# Fitting a minibinder to an FeS cluster biogenesis protein

A glycine-rich loop offers a binder little to grip except backbone. At this site, on an FeS cluster biogenesis domain-containing protein from the TACK group of archaea, such a loop lay beside exposed tyrosines and a largely acidic patch. The problem was to match backbone polarity, aromatic surface and charge with one small helical protein.

Target sequence: MSNTQTTKLVTITPKAAEKVKAFMAEETEKPEFLRVYVQGGGCSGLSYGMGFEKASEEDDLVIEENGVKMVIDSYSVDYLKGANIDYIESLMGAGFKINNPNVTKSCSCGSSFSTS

Starting binder, 86 residues: SLPILRGIRFMEAAIRFMERDFPHEKEAIALARKQYNHFVKEAKAGASRKKHLRLLRHFLRHHRNILEHHPALLREAESIMRALAQ

Co-folded model of the target and the binder:
């Protein structure tokens, strides 16, 4: 049974949510969830990852905002507290950016962080 | 269960590989050890193959970037996941 929480540990901007929904609509498999997680190999330690999934898993924290259902595994929850997902469009390029004011260090790529 | 035991041995081998070849990945190694300890604890508690499939999927999600440098370990993990799913 998925864990649903009314306090928003992870947020997503309206612009990012619109882009997520547009990308989901292009997928053949009709995903309904945005998986947000941490992974090794970042420039200052762990980095963020995102992907589309059709279903949540039993121990997932489920957060819905701006029409997007986000799912977060129990190992990633503490690292993602306070994270904000935005979509940046500039002359240098476009893409998702995850900002988290609670990390102690970030690299210039905006997707890596350190927890010590 | 044989697939769960294989999962335990896989995580042990993965952590040894990370410590040997990626010693600078301190936070990733610490996370891998936490996940390993949880996987073993659940095995001792008699948790289901479905629970272990979920735990192994999380392990791979968090460590695939590093484990891509050891394709044989990745193939073993994928085989274990198929066995746990049956």
């Amino acid at each position: 049974m998925s864990n649903t929480q009314t306090t928003k540990l992870v947020t997503i901007t309206p612009k990012a949510a619109e882009k997520v929904k547009a990308f989901m609509a292009e997928e053949t498999e009709k995903p309904e969830f945005l998986r947000v997680y941490v992974q090794g190999g970042g420039c200052s330690g762990l980095s963020y990852g995102m992907g589309f999934e059709k279903a949540s898993e039993e121990d997932d924290l489920v957060i819905e905002e701006n029409g997007v259902k986000m799912v977060i595994d129990s190992y990633s929850v503490d690292y993602l507290k306070g994270a904000n997902i935005d979509y940046i469009e500039s002359l240098m390029g476009a893409g998702f950016k995850i900002n988290n004011p609670n990390v102690t260090k970030s690299c210039s790529c905006g997707s890596s962080f350190s927890t010590s | 269960s044989l697939p769960i035991l294989r999962g335990i041995r896989f995580m042990e081998a993965a952590i040894r590989f990370m410590e040997r070849d990626f010693p600078h990945e301190k936070e990733a190694i610490a996370l891998a050890r936490k996940q390993y300890n949880h996987f073993v604890k659940e095995a001792k508690a008699g948790a289901s193959r479905k629970k272990h499939l979920r735990l192994l999927r999380h392990f791979l999600r968090h460590h695939r970037n590093i484990l891509e440098h050891h394709p044989a370990l990745l193939r073993e993990a994928e085989s274990i996941m198929r066995a746990l799913a049956q």

Every binding outcome came from a prediction, as did every structure; nothing was measured. A script chose the substitutions and applied them to the current lead, initially the starting binder.

## 1. Positions 27 and 31

With aspartate in place of Glu27 and isoleucine in place of Leu31, both in binder helix 2, computed binding went up. Asp27 kept contact with target Leu46 and Thr115, though it no longer bonded to the latter's backbone, and Ile31 stayed against target Tyr75. Both new side chains also reached target Tyr79. Covering this ring may have helped, but neither substitution was tested alone. The variant became the current lead.

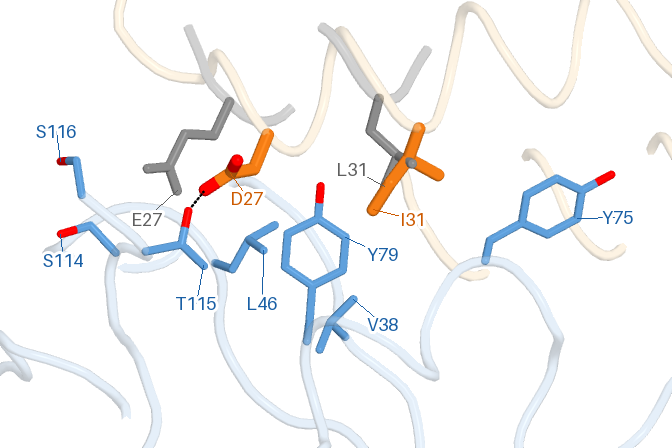
Aspartate in place of Glu27 and isoleucine in place of Leu31, with old side chains gray, new ones orange, and target residues, including Leu46, Tyr75, Tyr79 and Thr115, blue. Here and below, any dashes link polar atoms that lie close in one sampled model; the text follows the consensus of the predictions, so the two can differ.

## 2. Position 51

Glutamine in place of Lys51, in helix 3, left predicted binding about the same. Either side chain only grazed target Glu58, suggesting that the positive charge contributed little. The substitution was not kept.

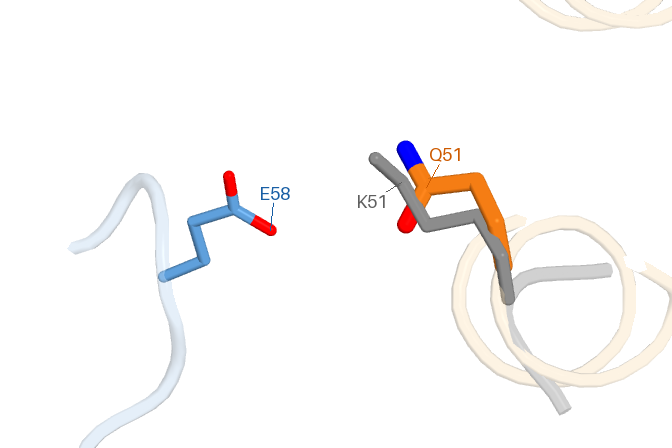
Glutamine in place of Lys51, near target Glu58.

## 3. Positions 25, 44 and 55

Glutamine in place of Glu25, arginine in place of Lys44 and tyrosine in place of Leu55 together came out ahead in the prediction. Glu25, in a binder loop, had hydrogen-bonded to the backbone of target Gly41. Gln25 extended this bonding to target Gly42 and Gly45 and rested against Gly45. An amide both donates and accepts hydrogen bonds, which suits exposed backbone.

Positions 44 and 55 had no consistent target contact before or after, so Gln25 was the likeliest contributor, although it was not isolated. All three substitutions passed into the current lead.

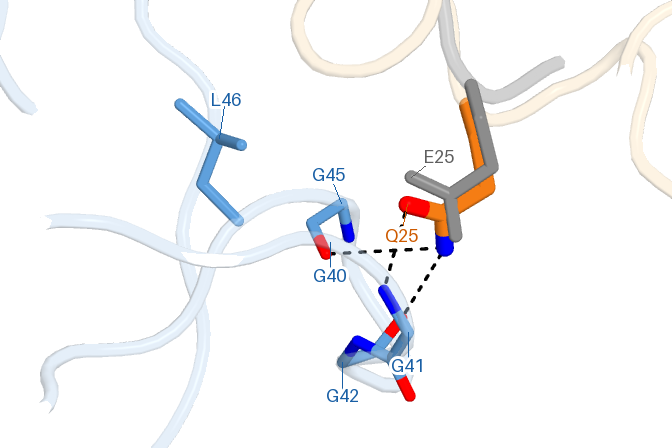
Glutamine in place of Glu25, with target Gly41, Gly42 and Gly45.

## 4. Positions 28 and 62

Tyrosine in place of Ala28 and tyrosine in place of His62 caused a large predicted loss. Ala28, in helix 2, had lightly touched target Gly40 and Leu46. His62, in helix 3, had hydrogen-bonded to target Asp73 and, backbone to backbone, to Gly40. The variant could not be placed reliably on the target, so crowding by the larger rings remained a conjecture. It was discarded.

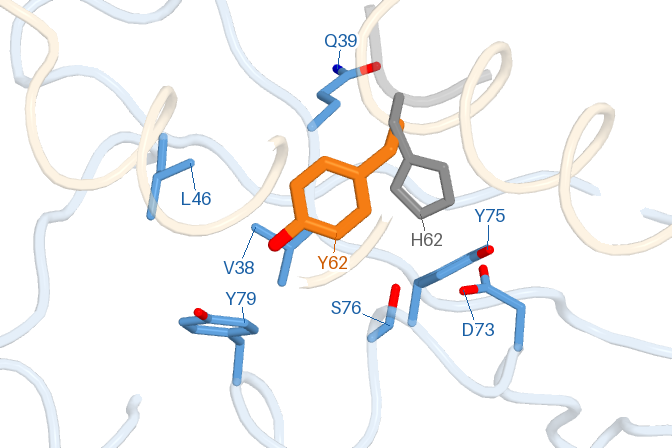
Tyrosine in place of His62, with target Val38, Asp73, Tyr75 and Ser76.

## 5. Positions 27, 34 and 51

With glutamate in place of Asp27, phenylalanine in place of Lys34 and threonine in place of Lys51, predicted binding was much weaker. Glu27 kept target Leu46 but lost Tyr79. Phe34 lay against target Tyr75, as the lysine had, while binder Ile31 lost that ring. Thr51 made no lasting contact. Poorer coverage of the tyrosines was a plausible cause, but no single substitution could be blamed. The current lead stood.

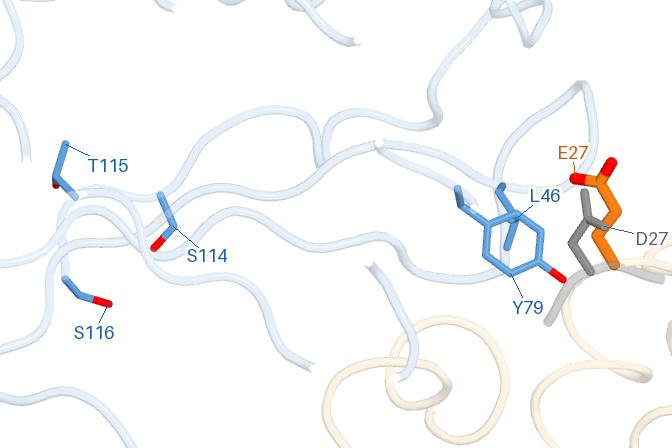
Glutamate in place of Asp27, with target Leu46, Tyr79 and Thr115.

## 6. Positions 28 and 65

Tyrosine in place of Ala28, paired with glutamine in place of Asn65, sent computed binding sharply down. Tyr28 pressed against target Gly40. In helix 3, Gln65 touched target Gly41 but lacked the asparagine's hydrogen bond to the Gly40 backbone. Binder Gln25 also lost its bonds to target Gly41 and Gly42, suggesting that added bulk disturbed the fit to the loop. Neither substitution was retained.

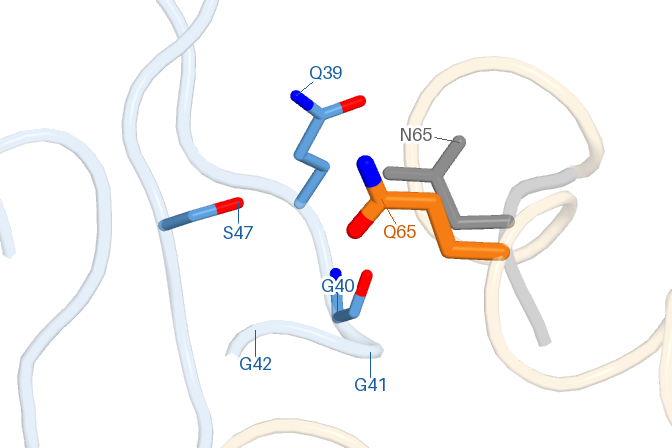
Glutamine in place of Asn65, with target Gln39, Gly40 and Gly41.

## 7. Position 39

Tyrosine in place of Phe39 made no appreciable difference to computed binding. Neither ring at this helix 2 position engaged the target consistently, so the added hydroxyl apparently had no partner there. Phe39 stayed.

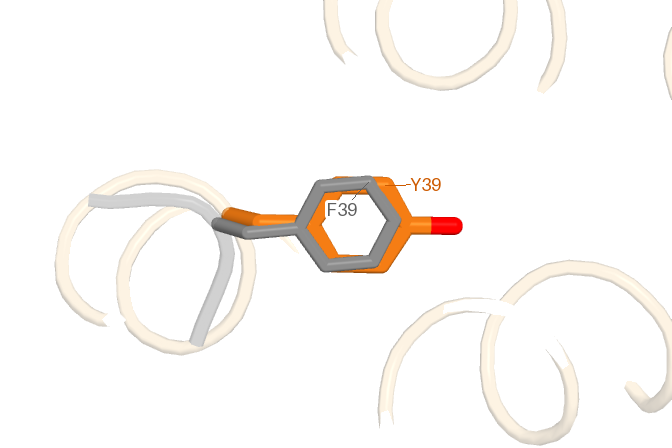
Tyrosine in place of Phe39, with no target residue near enough to draw.

## 8. Positions 25, 31 and 58

A variant with leucine in place of Gln25, phenylalanine in place of Ile31 and asparagine in place of His58 came out far behind in the prediction. Leu25 still touched target Gly45, but its hydrocarbon side chain could not hydrogen-bond to the loop. Phe31 added target Val38 to its tyrosine contacts, while binder Asp27 and Lys34 lost their packing against those rings. Position 58 shifted from target Glu57 to Tyr75. The lost backbone bonds and the rearranged packing may both have mattered, and the variant was dropped.

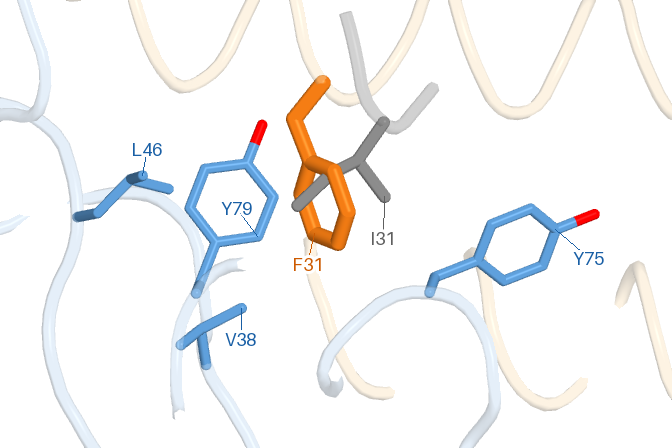
Phenylalanine in place of Ile31, with target Val38, Leu46, Tyr75 and Tyr79.

## 9. Position 11

With leucine in place of Met11, predicted binding held roughly level. This exchange of hydrophobic residues lay in helix 1, where neither made a stable contact with the target. It was not carried forward.

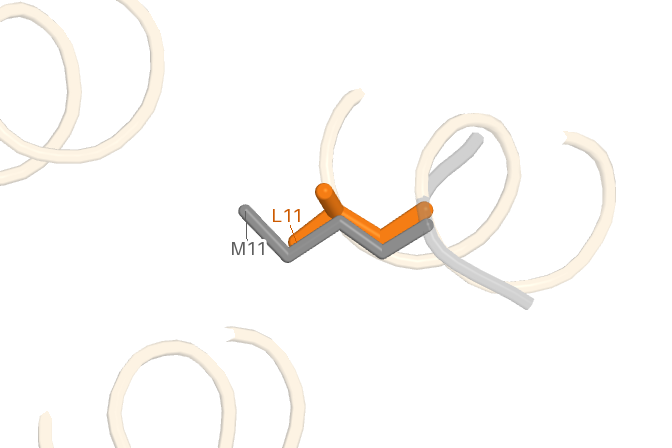
Leucine in place of Met11, with no target residue within drawing range.

## 10. Position 28

Glutamate in place of Ala28 produced a large predicted loss on its own. Where alanine had only brushed the target, Glu28 lay against target Gly40 and hydrogen-bonded to the Gly41 backbone. However, binder Gln25 lost its own bond to Gly41 and its packing against Gly45, and binder Ile31 lost target Tyr75. Together with the tyrosine variants, this suggested that position 28 needed to stay small for its neighbors to seat properly. Alanine was kept.

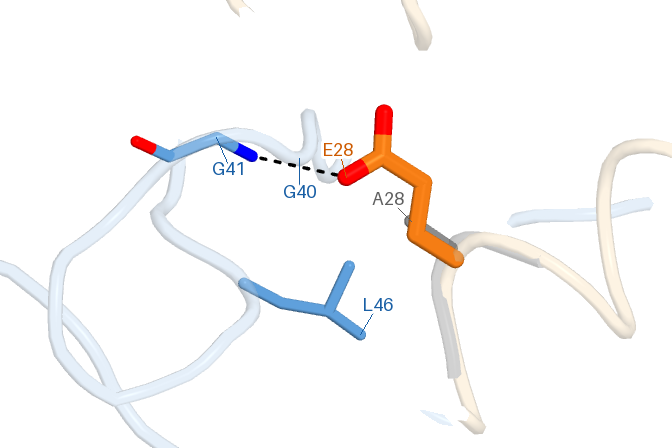
Glutamate in place of Ala28, with target Gly40, Gly41 and Leu46.

## 11. Position 27

Tryptophan in place of Asp27 made predicted binding far weaker. The indole retained target Leu46 and Tyr79 and also reached Val38, Gln39 and Gly40. Meanwhile, binder Gln25 lost its bond to target Gly42, and binder His58 its packing against target Glu57. The large ring may have displaced the loop, so that broader contact meant a poorer fit. The current lead was unchanged.

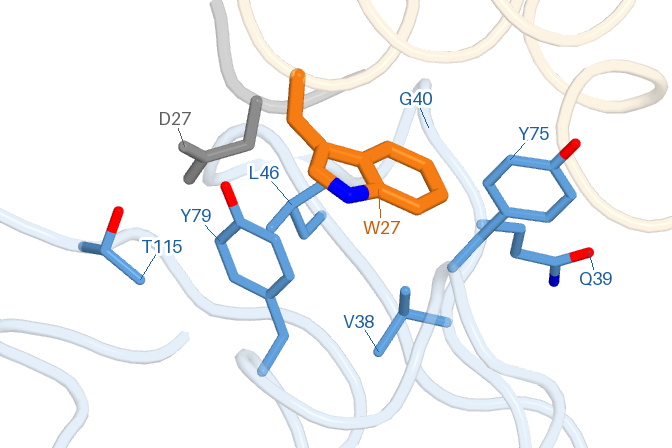
Tryptophan in place of Asp27, with target Val38, Gln39, Gly40, Leu46 and Tyr79.

## 12. Position 58

Glutamine in place of His58, in helix 3, gave a predicted gain. Histidine had packed against target Glu57 and hydrogen-bonded to it, whereas glutamine scarcely reached it. The contacts therefore did not explain the result. Gln58 was incorporated into the current lead.

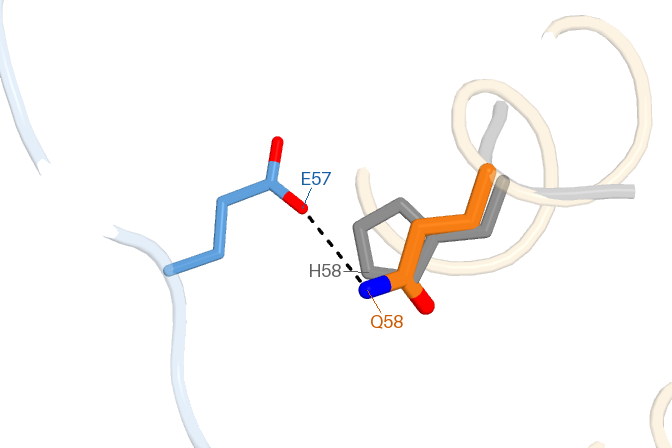
Glutamine in place of His58, near target Glu57.

## 13. Positions 31 and 62

With phenylalanine in place of Ile31 and tyrosine in place of His62, computed binding went down steeply. Ile31 had bridged target Tyr75 and Tyr79. His62 had nestled against target Val38 and Tyr75 while hydrogen-bonding to Asp73, Ser76 and the Gly40 backbone. No trustworthy arrangement of the new complex emerged, and the variant was set aside. Both Tyr62 variants behaved this way, hinting that tyrosine did not fit this polar niche, although it was never tried alone.

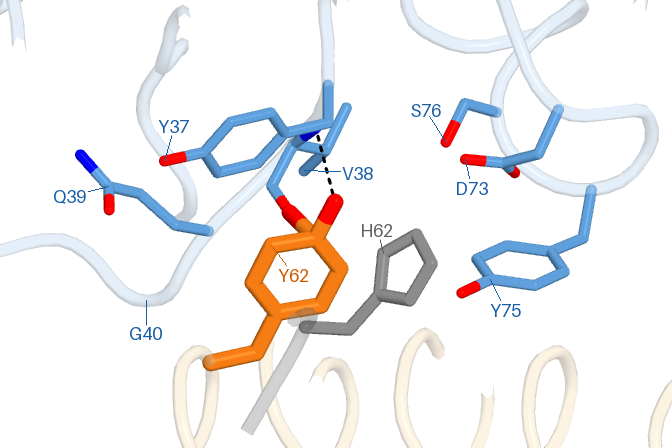
Tyrosine in place of His62, with target Val38, Gly40, Asp73, Tyr75 and Ser76.

## 14. Positions 25, 58 and 62

Serine in place of Gln25, arginine in place of Gln58 and asparagine in place of His62 left the design far behind in the prediction. The short Ser25 only skimmed target Gly41 and Gly45. Asn62 kept the backbone bond to target Gly40 and gained one to the Val38 backbone, but lost Asp73, Tyr75 and Ser76. Arg58 formed a salt bridge with target Glu57 and bonded to the Glu58 backbone, which apparently did not offset the losses. None of the substitutions was kept.

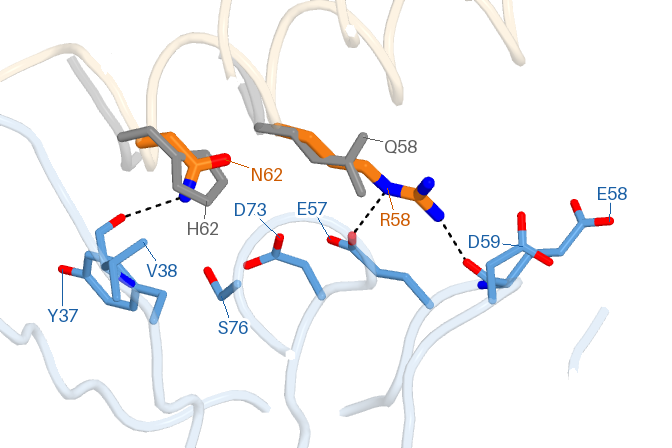
Asparagine in place of His62 and arginine in place of Gln58, with target Val38, Glu57, Glu58, Asp73 and Ser76.

## 15. Position 54

Asparagine in place of Arg54, in helix 3, left computed binding essentially unchanged. The arginine's packing against target Glu57 and salt bridge with Glu58 disappeared, while binder Asp27 gained a bond to the backbone of target Thr115. That bond may have compensated, or the salt bridge may have been worth little, as is common for ion pairs exposed to water. Arg54 remained.

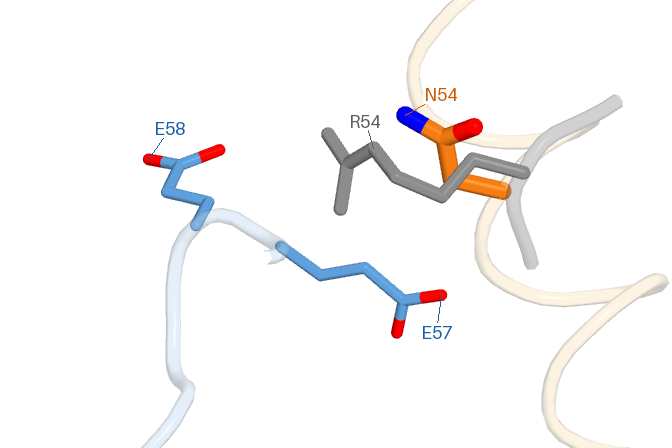
Asparagine in place of Arg54, near target Glu57 and Glu58.

## 16. Positions 35 and 66

Lysine in place of Gln35 and leucine in place of Ile66 resulted in much weaker predicted binding. Lys35, like the glutamine, lay against target Tyr75. In helix 3, Leu66 kept target Gly40 but lost Gly41, and elsewhere binder Asp27 lost its hydrogen bond to target Tyr79. Either the altered branching beside the loop or the new charge could have been responsible. The variant was not adopted.

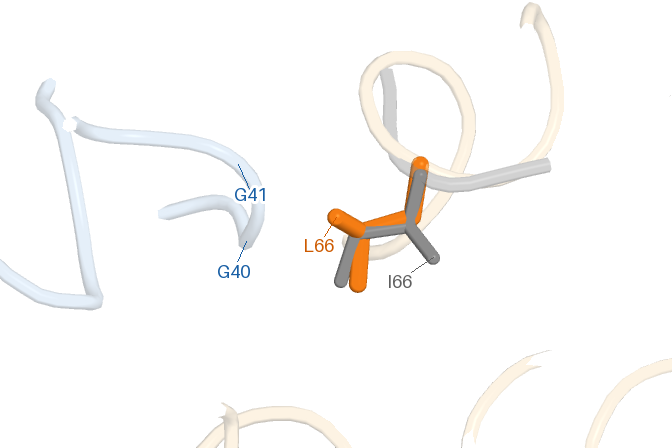
Leucine in place of Ile66, with target Gly40 and Gly41.

## The final design

The best design came from trial 12. It differed from the start by Gln25, Asp27, Ile31, Arg44, Tyr55 and Gln58. Its predicted binding was far stronger than the starting binder's, and its interface was modelled with confidence.

Final sequence: SLPILRGIRFMEAAIRFMERDFPHQKDAIAIARKQYNHFVKEARAGASRKKHLRYLRQFLRHHRNILEHHPALLREAESIMRALAQ

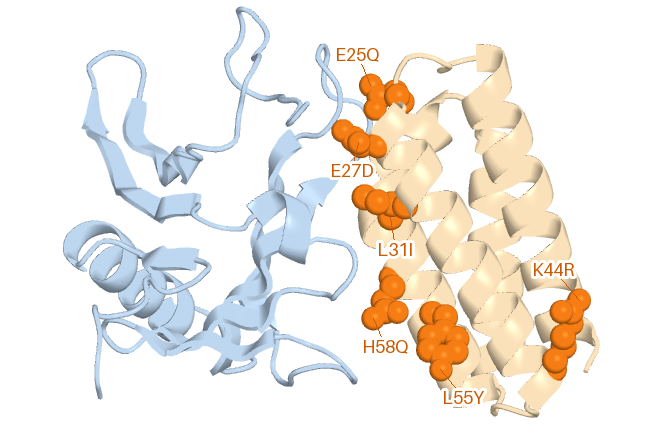
The final complex, with the target pale blue, the binder pale orange and side chains that differ from the start as orange spheres.

## What the predictions favored

At the target's glycine loop, the predictions favored a hydrogen-bond donor long enough to reach the backbone, as binder Gln25 was, with a small residue at position 28 and Ile66 lying against the glycines. Over target Tyr75 and Tyr79, they favored the compact binder pair Asp27 and Ile31, flanked by Lys34 and Gln35. In helix 3, His62 combined packing with hydrogen bonds to target Asp73 and Ser76, and glutamine was preferred to histidine at position 58 for unclear reasons. Binder Arg61 paired with target Glu53, Glu57 and Asp73 but was never varied, whereas the charges at binder positions 51 and 54 each appeared dispensable.

The clearest things to avoid, each tested alone, were glutamate at binder position 28 and tryptophan at 27, both of which added contacts of their own while their neighbors lost some. Combined substitutions also argued, less directly, against replacing His62, enlarging Ile31, or making position 25 short or nonpolar. Overall, the predictions favored side chains that preserved hydrogen bonding to the loop and covered the tyrosines without excess bulk.